The target was a Bacteroidales 3-hydroxymyristoyl/3-hydroxydecanoyl-(acyl carrier protein) dehydratase: MNPYISHFQYPVYSGDSVLELIPQREPMVMVDKFFGIDDRDSFSGLTVTEGNLFCCNGILTEEGVIEHFAQSAAARIGFLFVQNNETVPVGFIGAVSKFSIHAYPRVGNELLTVVSIIQEVENITLAGVKSWVEDELIAEGELKIYLNK

The starting design was a 74-residue minibinder: DEKQKKFLREMFDETMELYYKFLDKLIKRKGKDDELVIEAKEYFENLEKGFEKYIKDGAPFKYFGSLDPDILKQ

The binder's first helix ran from target F92, Y146 and N148 past the acidic E63 and E67 to L53 and F54. Its second helix covered target R25, P27 and M28, and a short strand lay beside target G91 and I93. All structures and outcomes here were computed and still await experimental testing. Each mutant was made from the baseline, meaning the best design up to that point.

## F22K and K25R

Let's talk about F22K and K25R. In the first helix, F22 rested on target L53, F54 and E63, while K25 formed a salt bridge with E63. The pair was predicted to hurt binding and was dropped. R25 kept the bridge and K22 added one to target E67, but left L53 and F54. The new charge pair probably could not repay the lost hydrophobic packing.

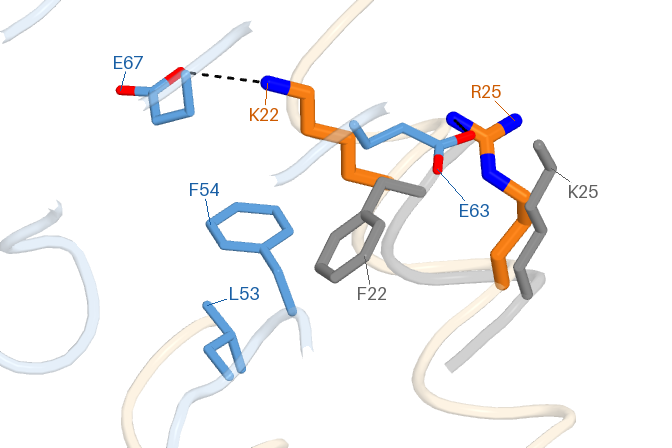
F22K and K25R near target L53, F54, E63 and E67, with old side chains gray, new ones orange and target residues blue. Dashes in these pictures mark polar contacts in a single prediction; the text follows the consensus of the predictions, so the two can differ.

## E39D and I71V

Binder E39, in the second helix, touched target P27, while loop residue I71 had no steady partner. Consider E39D with I71V, which tended to leave predicted binding alone, so the baseline stayed. D39 still reached P27 and V71 remained free, suggesting that neither needed the extra length.

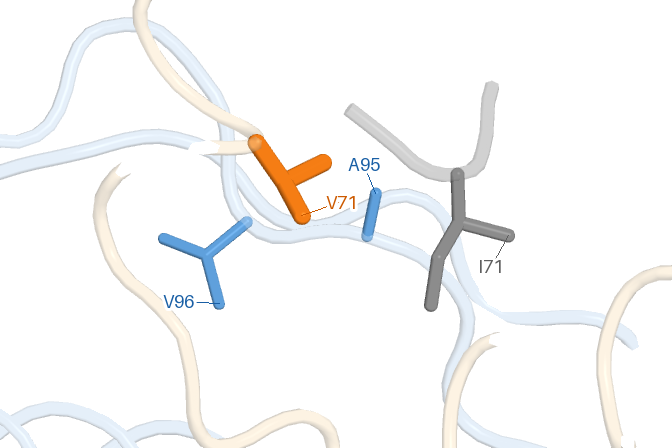
I71V near target A95 and V96, with the old binder overlaid on the new pose.

## F64Y and P69V

The strand's F64 sat in a pocket of target P23, A74, I77, G91, I93 and L147, and loop residue P69 grazed target A95 and V96. The modeled complex suggested that F64Y with P69V bound about as well as the baseline, which stood. Y64 gained target V88 and a hydrogen bond to the P89 backbone but lost I77 and L147, while V69 met target V96 and S97. Gains and losses may have canceled.

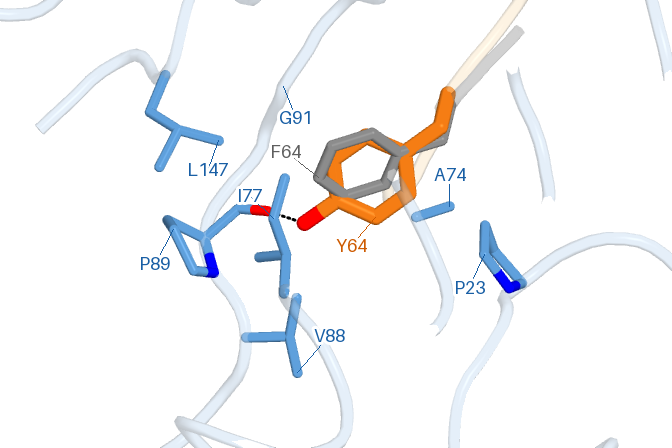
F64Y among target P23, A74, I77, V88, P89 and L147.

## L8I and Y19M

L8I and Y19M altered the first helix, where L8 touched target F92 and N148, and Y19 lay on target M28 and hydrogen-bonded to E67. The computed verdict was unfavorable, and neither was kept. I8 switched to target Y146, while M19 retained M28 but had no hydroxyl for E67. Either the lost bond or the altered packing could have been responsible.

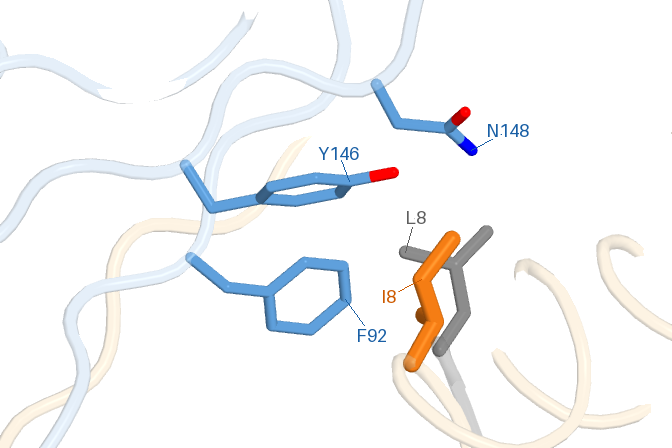
L8I near target F92, Y146 and N148.

## R29Y and Y54E

Binder R29 touched target C56 and hydrogen-bonded to the C55 backbone; binder Y54 touched target V90 and hydrogen-bonded to N148. R29Y with Y54E was likely a setback and was discarded. Y29 found target C56 and N57, but E54 held nothing steadily. The pose shifted and binder F64 lost part of its pocket, perhaps because the Y54 ring had helped orient the binder.

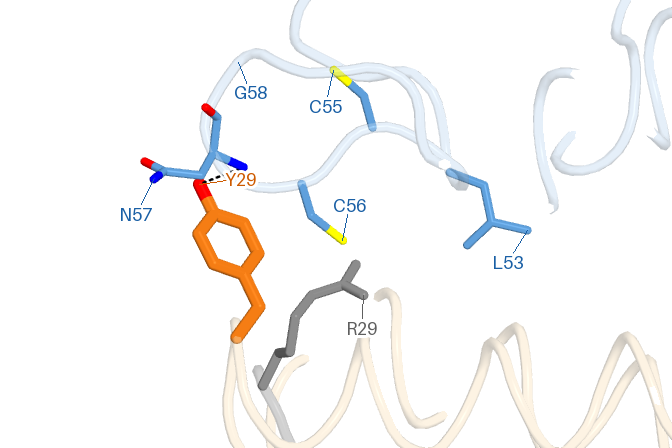
R29Y near target C55, C56 and N57.

## L36D

Next was L36D, at a second-helix leucine that leaned on target L53. It made no clear difference to predicted binding and was not adopted. D36 only brushed L53, so that contact seemed dispensable, though a new one between binder L72 and target E63 may have compensated.

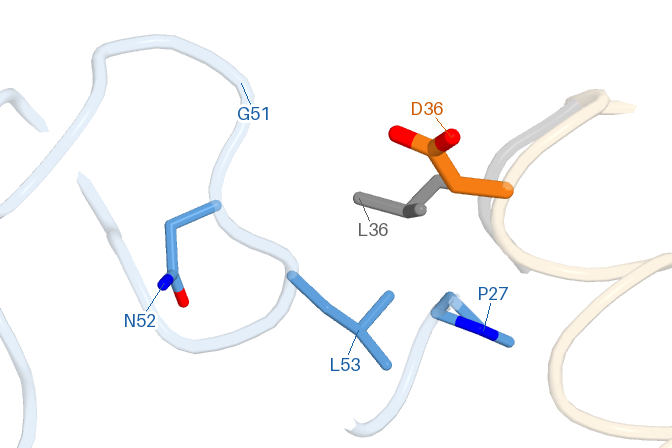
L36D near target P27, G51, N52 and L53.

## F64M

Binder F64 filled the pocket around target A74, I77 and L147, with its backbone hydrogen-bonded to Q24. Consider F64M, which improved predicted binding and became the baseline. M64 preserved all the old contacts. Binder G65 gained a backbone hydrogen bond with target I93, binder L67 reached target F92, and binder Q4 bonded to target N148. Flexible methionine may have filled the pocket while letting the strand settle better than either aromatic ring had.

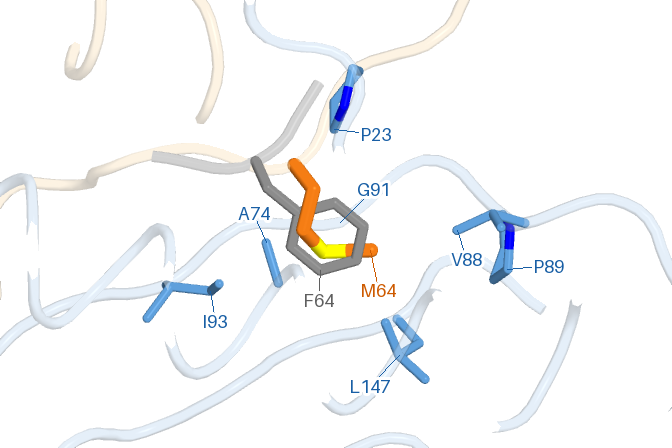
F64M among target P23, A74, G91, I93 and L147.

## M11L and L67V

Binder M11 lay against target F92 and Y146, while L67, just past the strand, touched F92 and shared a backbone hydrogen bond with target I93. The modeled complex suggested that M11L with L67V greatly tightened binding, and both were carried forward. Those contacts survived, V67 also packed against I93, and binder P69 settled onto target G94 and V96. More compact hydrophobic side chains plausibly allowed a closer fit, though neither change was tested alone.

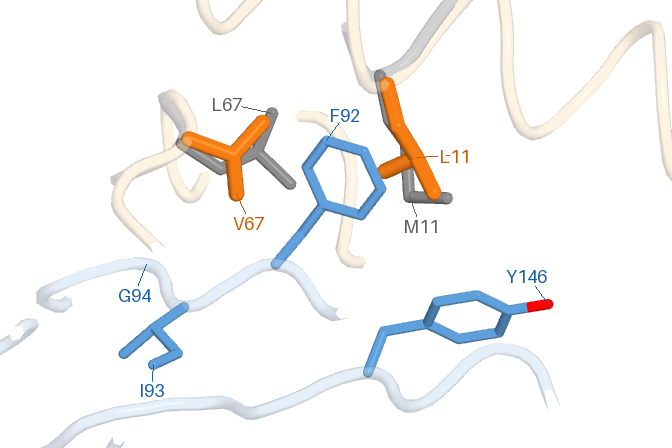
L67V and M11L near target F92, I93, G94 and Y146.

## L36W and L72Y

L36W and L72Y replaced leucines touching target L53 and K144, respectively. On evaluation, the predicted effect was strongly unfavorable, and the pair was rejected. W36 still met L53, but Y72 had no stable contact, and binder P69 lost target G94 and V96. The losses hinted that tyrosine disturbed the C-terminal loop, although the bulky tryptophan may also have contributed.

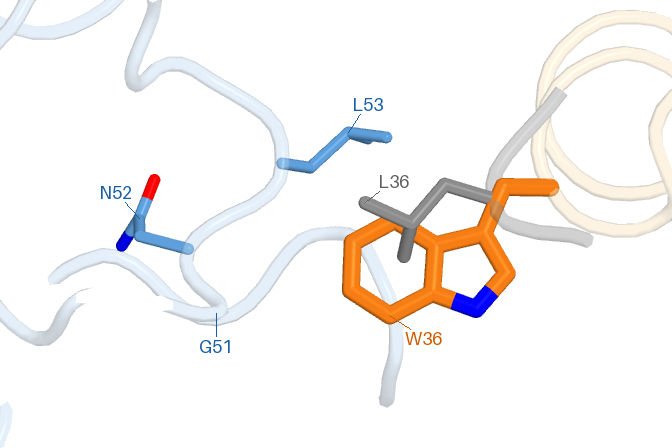
L36W near target G51, N52 and L53.

## E39L and Y63D

Binder E39 touched target P27, while Y63, just before the strand, lay on target F92 and paired with the G91 backbone. E39L with Y63D was likely a major setback, so the baseline held. L39 scarcely reached P27, D63 traded both old partners for target P23, and the binder shifted. Aspartate was probably a poor substitute for a ring beside F92, but its effect was not isolated.

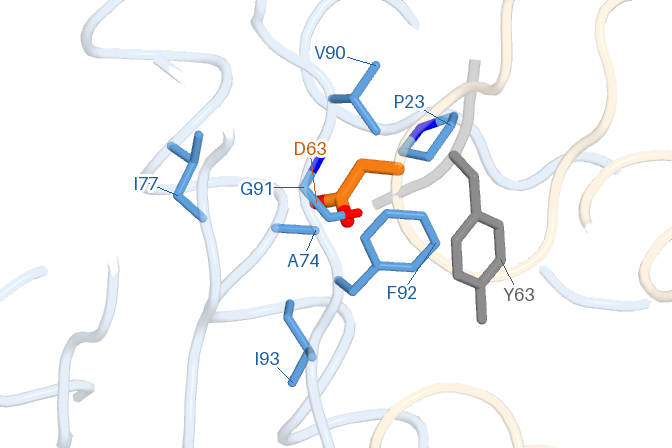
Y63D near target P23, G91, F92 and I93.

## V67D

Let's turn to V67D. Binder V67 packed against target F92 and I93 and paired with the I93 backbone. The change was predicted to hurt binding badly and was dropped. D67 lost all of this and only grazed target R25 in a shifted pose. The likely cause was the cost of burying a charge against a hydrophobic surface.

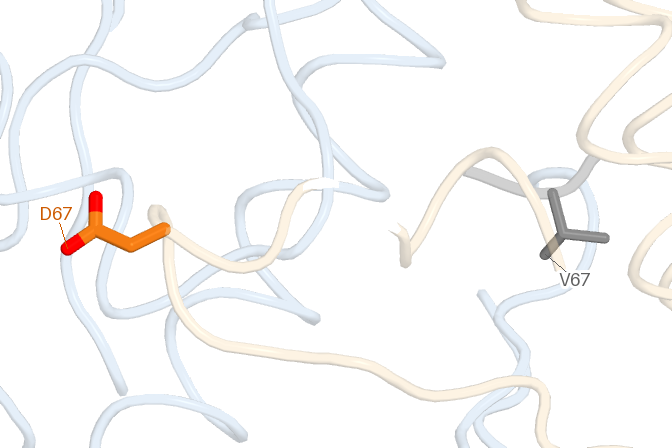
V67D with the old binder overlaid on the new pose and no target residue near enough to draw.

## L26R

Binder L26, in the first helix, made only glancing contact with target L53. Consider L26R, which sharply worsened predicted binding and was not kept. R26 hydrogen-bonded to the L53 backbone and binder Y19 regained target E67, while binder M64 lost target I77. These contacts did not explain so large a drop.

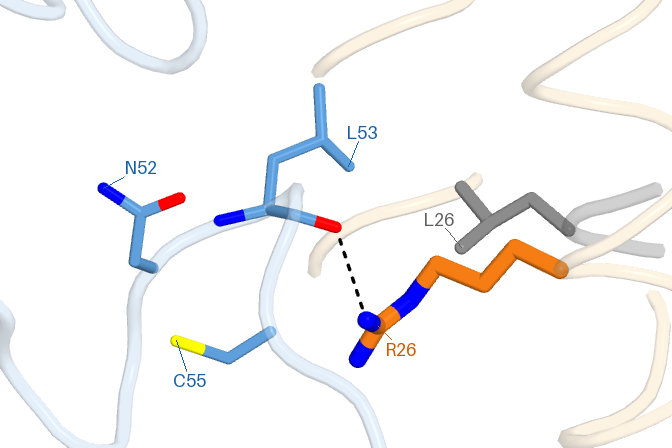
L26R near target N52, L53 and C55.

## Y43H and F61L

Y43, in the second helix, covered target R25, P27 and M28 and hydrogen-bonded to the R25 backbone; binder F61 skimmed target V90. The modeled complex suggested that Y43H with F61L bound far more loosely than the baseline, which remained. L61 packed against V90, but H43 kept only M28 and the pose moved. Histidine was probably too short to span that target loop, though F61L may have shared the blame.

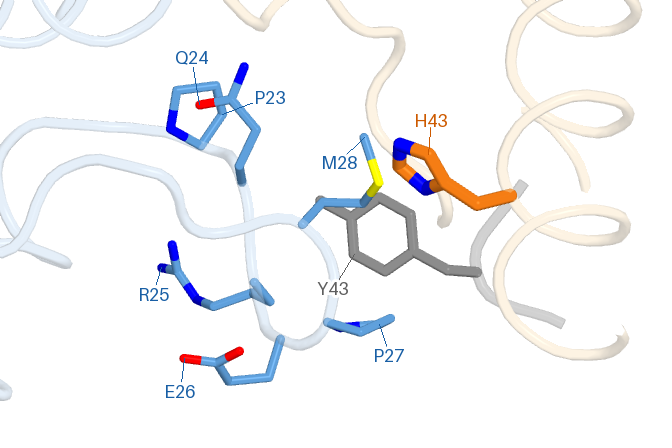
Y43H beside the target loop from P23 to M28.

## P69A

P69A replaced a binder proline lying across target G94, A95 and V96. The computed call was neutral, and proline stayed. A69 touched the same residues, suggesting that this spot did not depend on the rigid ring.

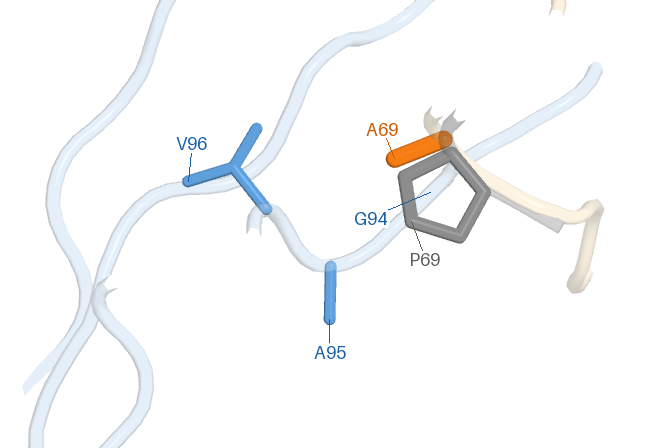
P69A near target G94, A95 and V96.

## F22Y and V67A

Binder F22 touched target L53, F54 and E63, and binder V67 touched target F92 and I93. F22Y with V67A was likely a wash and was not adopted. Y22 kept its packing and added a hydrogen bond to the L53 backbone. A67 lost packing against I93 but kept its backbone bond there and its F92 contact. Both may have been tolerated, or a gain may have masked a loss.

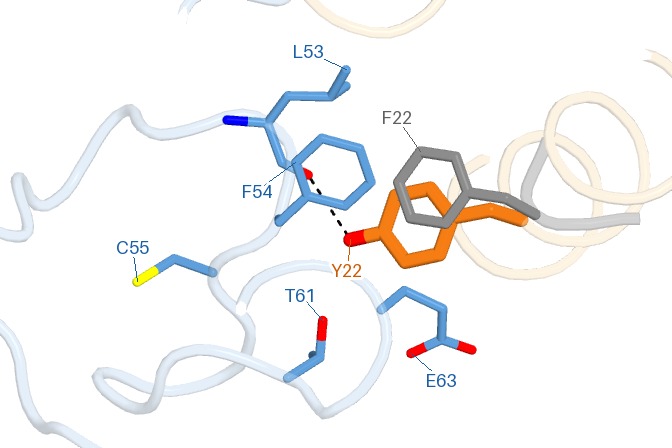
F22Y near target L53, F54 and E63.

## R29A and L72A

Let's look at R29A and L72A, which trimmed binder side chains touching target C56 and K144, respectively. Together they hurt predicted binding and were discarded. A29 lost its contact, and although A72 still reached K144, binder P69 lost target G94 and V96. The same loss had accompanied L72Y, so leucine may have helped seat this loop.

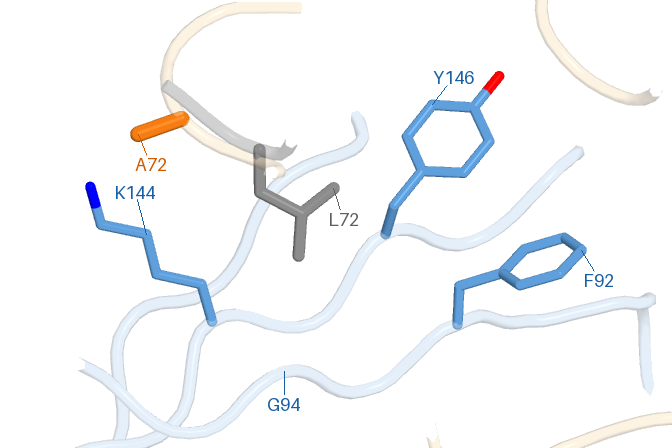
L72A near target F92, G94, K144 and Y146.

## T15S and S66I

T15, in the first helix, lightly touched target F92, and the strand's S66 hydrogen-bonded to target E67. Consider T15S with S66I, which improved predicted binding and gave the new baseline. S15 packed against F92, and binder I66 met target I66, E67 and A70. Binder Y19 now hydrogen-bonded to E67, and binder K62 reached target P23. Isoleucine plausibly added hydrophobic contact while E67 kept a polar partner, but the credit belonged to the pair.

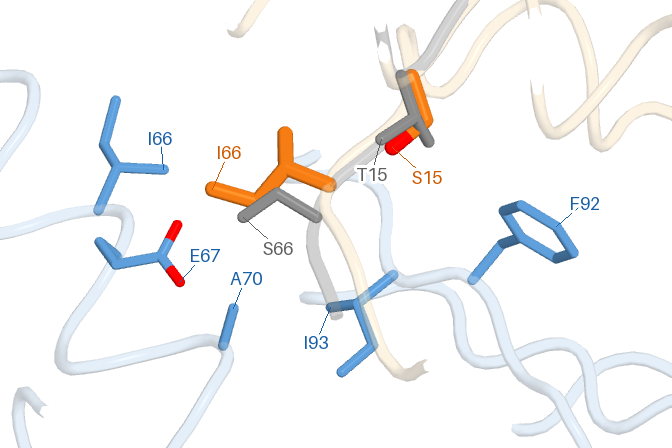
S66I and T15S near target I66, E67, A70, F92 and I93.

## Q74F

The binder's terminal Q74 rested on target E122 and I124. The modeled complex suggested that Q74F left binding about level with the baseline, so glutamine stayed. F74 touched target V121 and I124, but binder I66 lost its packing on the target helix, possibly offsetting any hydrophobic gain.

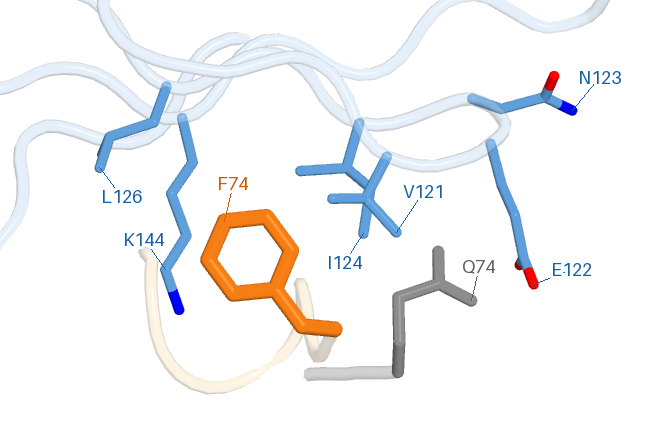
Q74F near target V121, E122 and I124.

## The resulting design

The best design carried M11L, T15S, F64M, S66I and L67V. It had a confidently modeled interface and was predicted to bind far better than the start.

Its sequence was: DEKQKKFLRELFDESMELYYKFLDKLIKRKGKDDELVIEAKEYFENLEKGFEKYIKDGAPFKYMGIVDPDILKQ

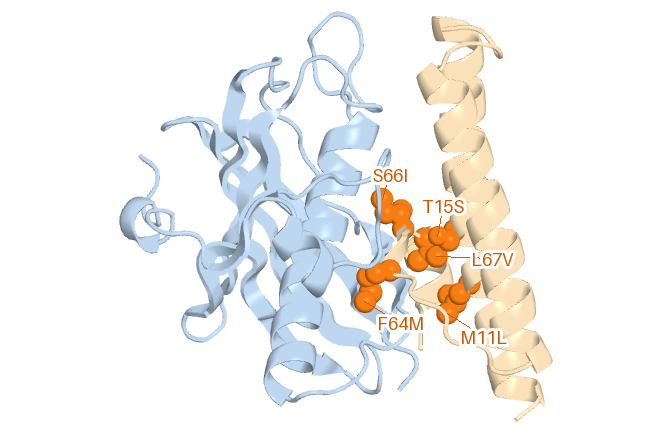
The final complex, with the target pale blue, the binder pale orange and changed side chains as orange spheres.

The predictions favored a binder segment from 63 to 67 that paired its backbone with target G91 and I93 and offered hydrophobic side chains. Methionine suited position 64 better than phenylalanine, the only gain traced to a single change. Small nonpolar residues suited 67, where valine arrived together with L11 against target F92. Isoleucine at 66, introduced with S15, covered the target helix around A70.

Around this core, paired changes suggested keeping aromatic rings at binder 22 for target L53 and F54, and at 63 for target F92. They also supported hydrogen-bonding tyrosines at binder 19, 43 and 54, and leucine at 72. Binder positions 36, 39, 69, 71 and 74 each tolerated at least one substitution.

The clearest things to avoid were aspartate at binder 67 and arginine at 26. Mutants that replaced a ring at 22, 54 or 63 with a charge also fared worse, and a new hydrogen bond or salt bridge was no assurance of better predicted binding.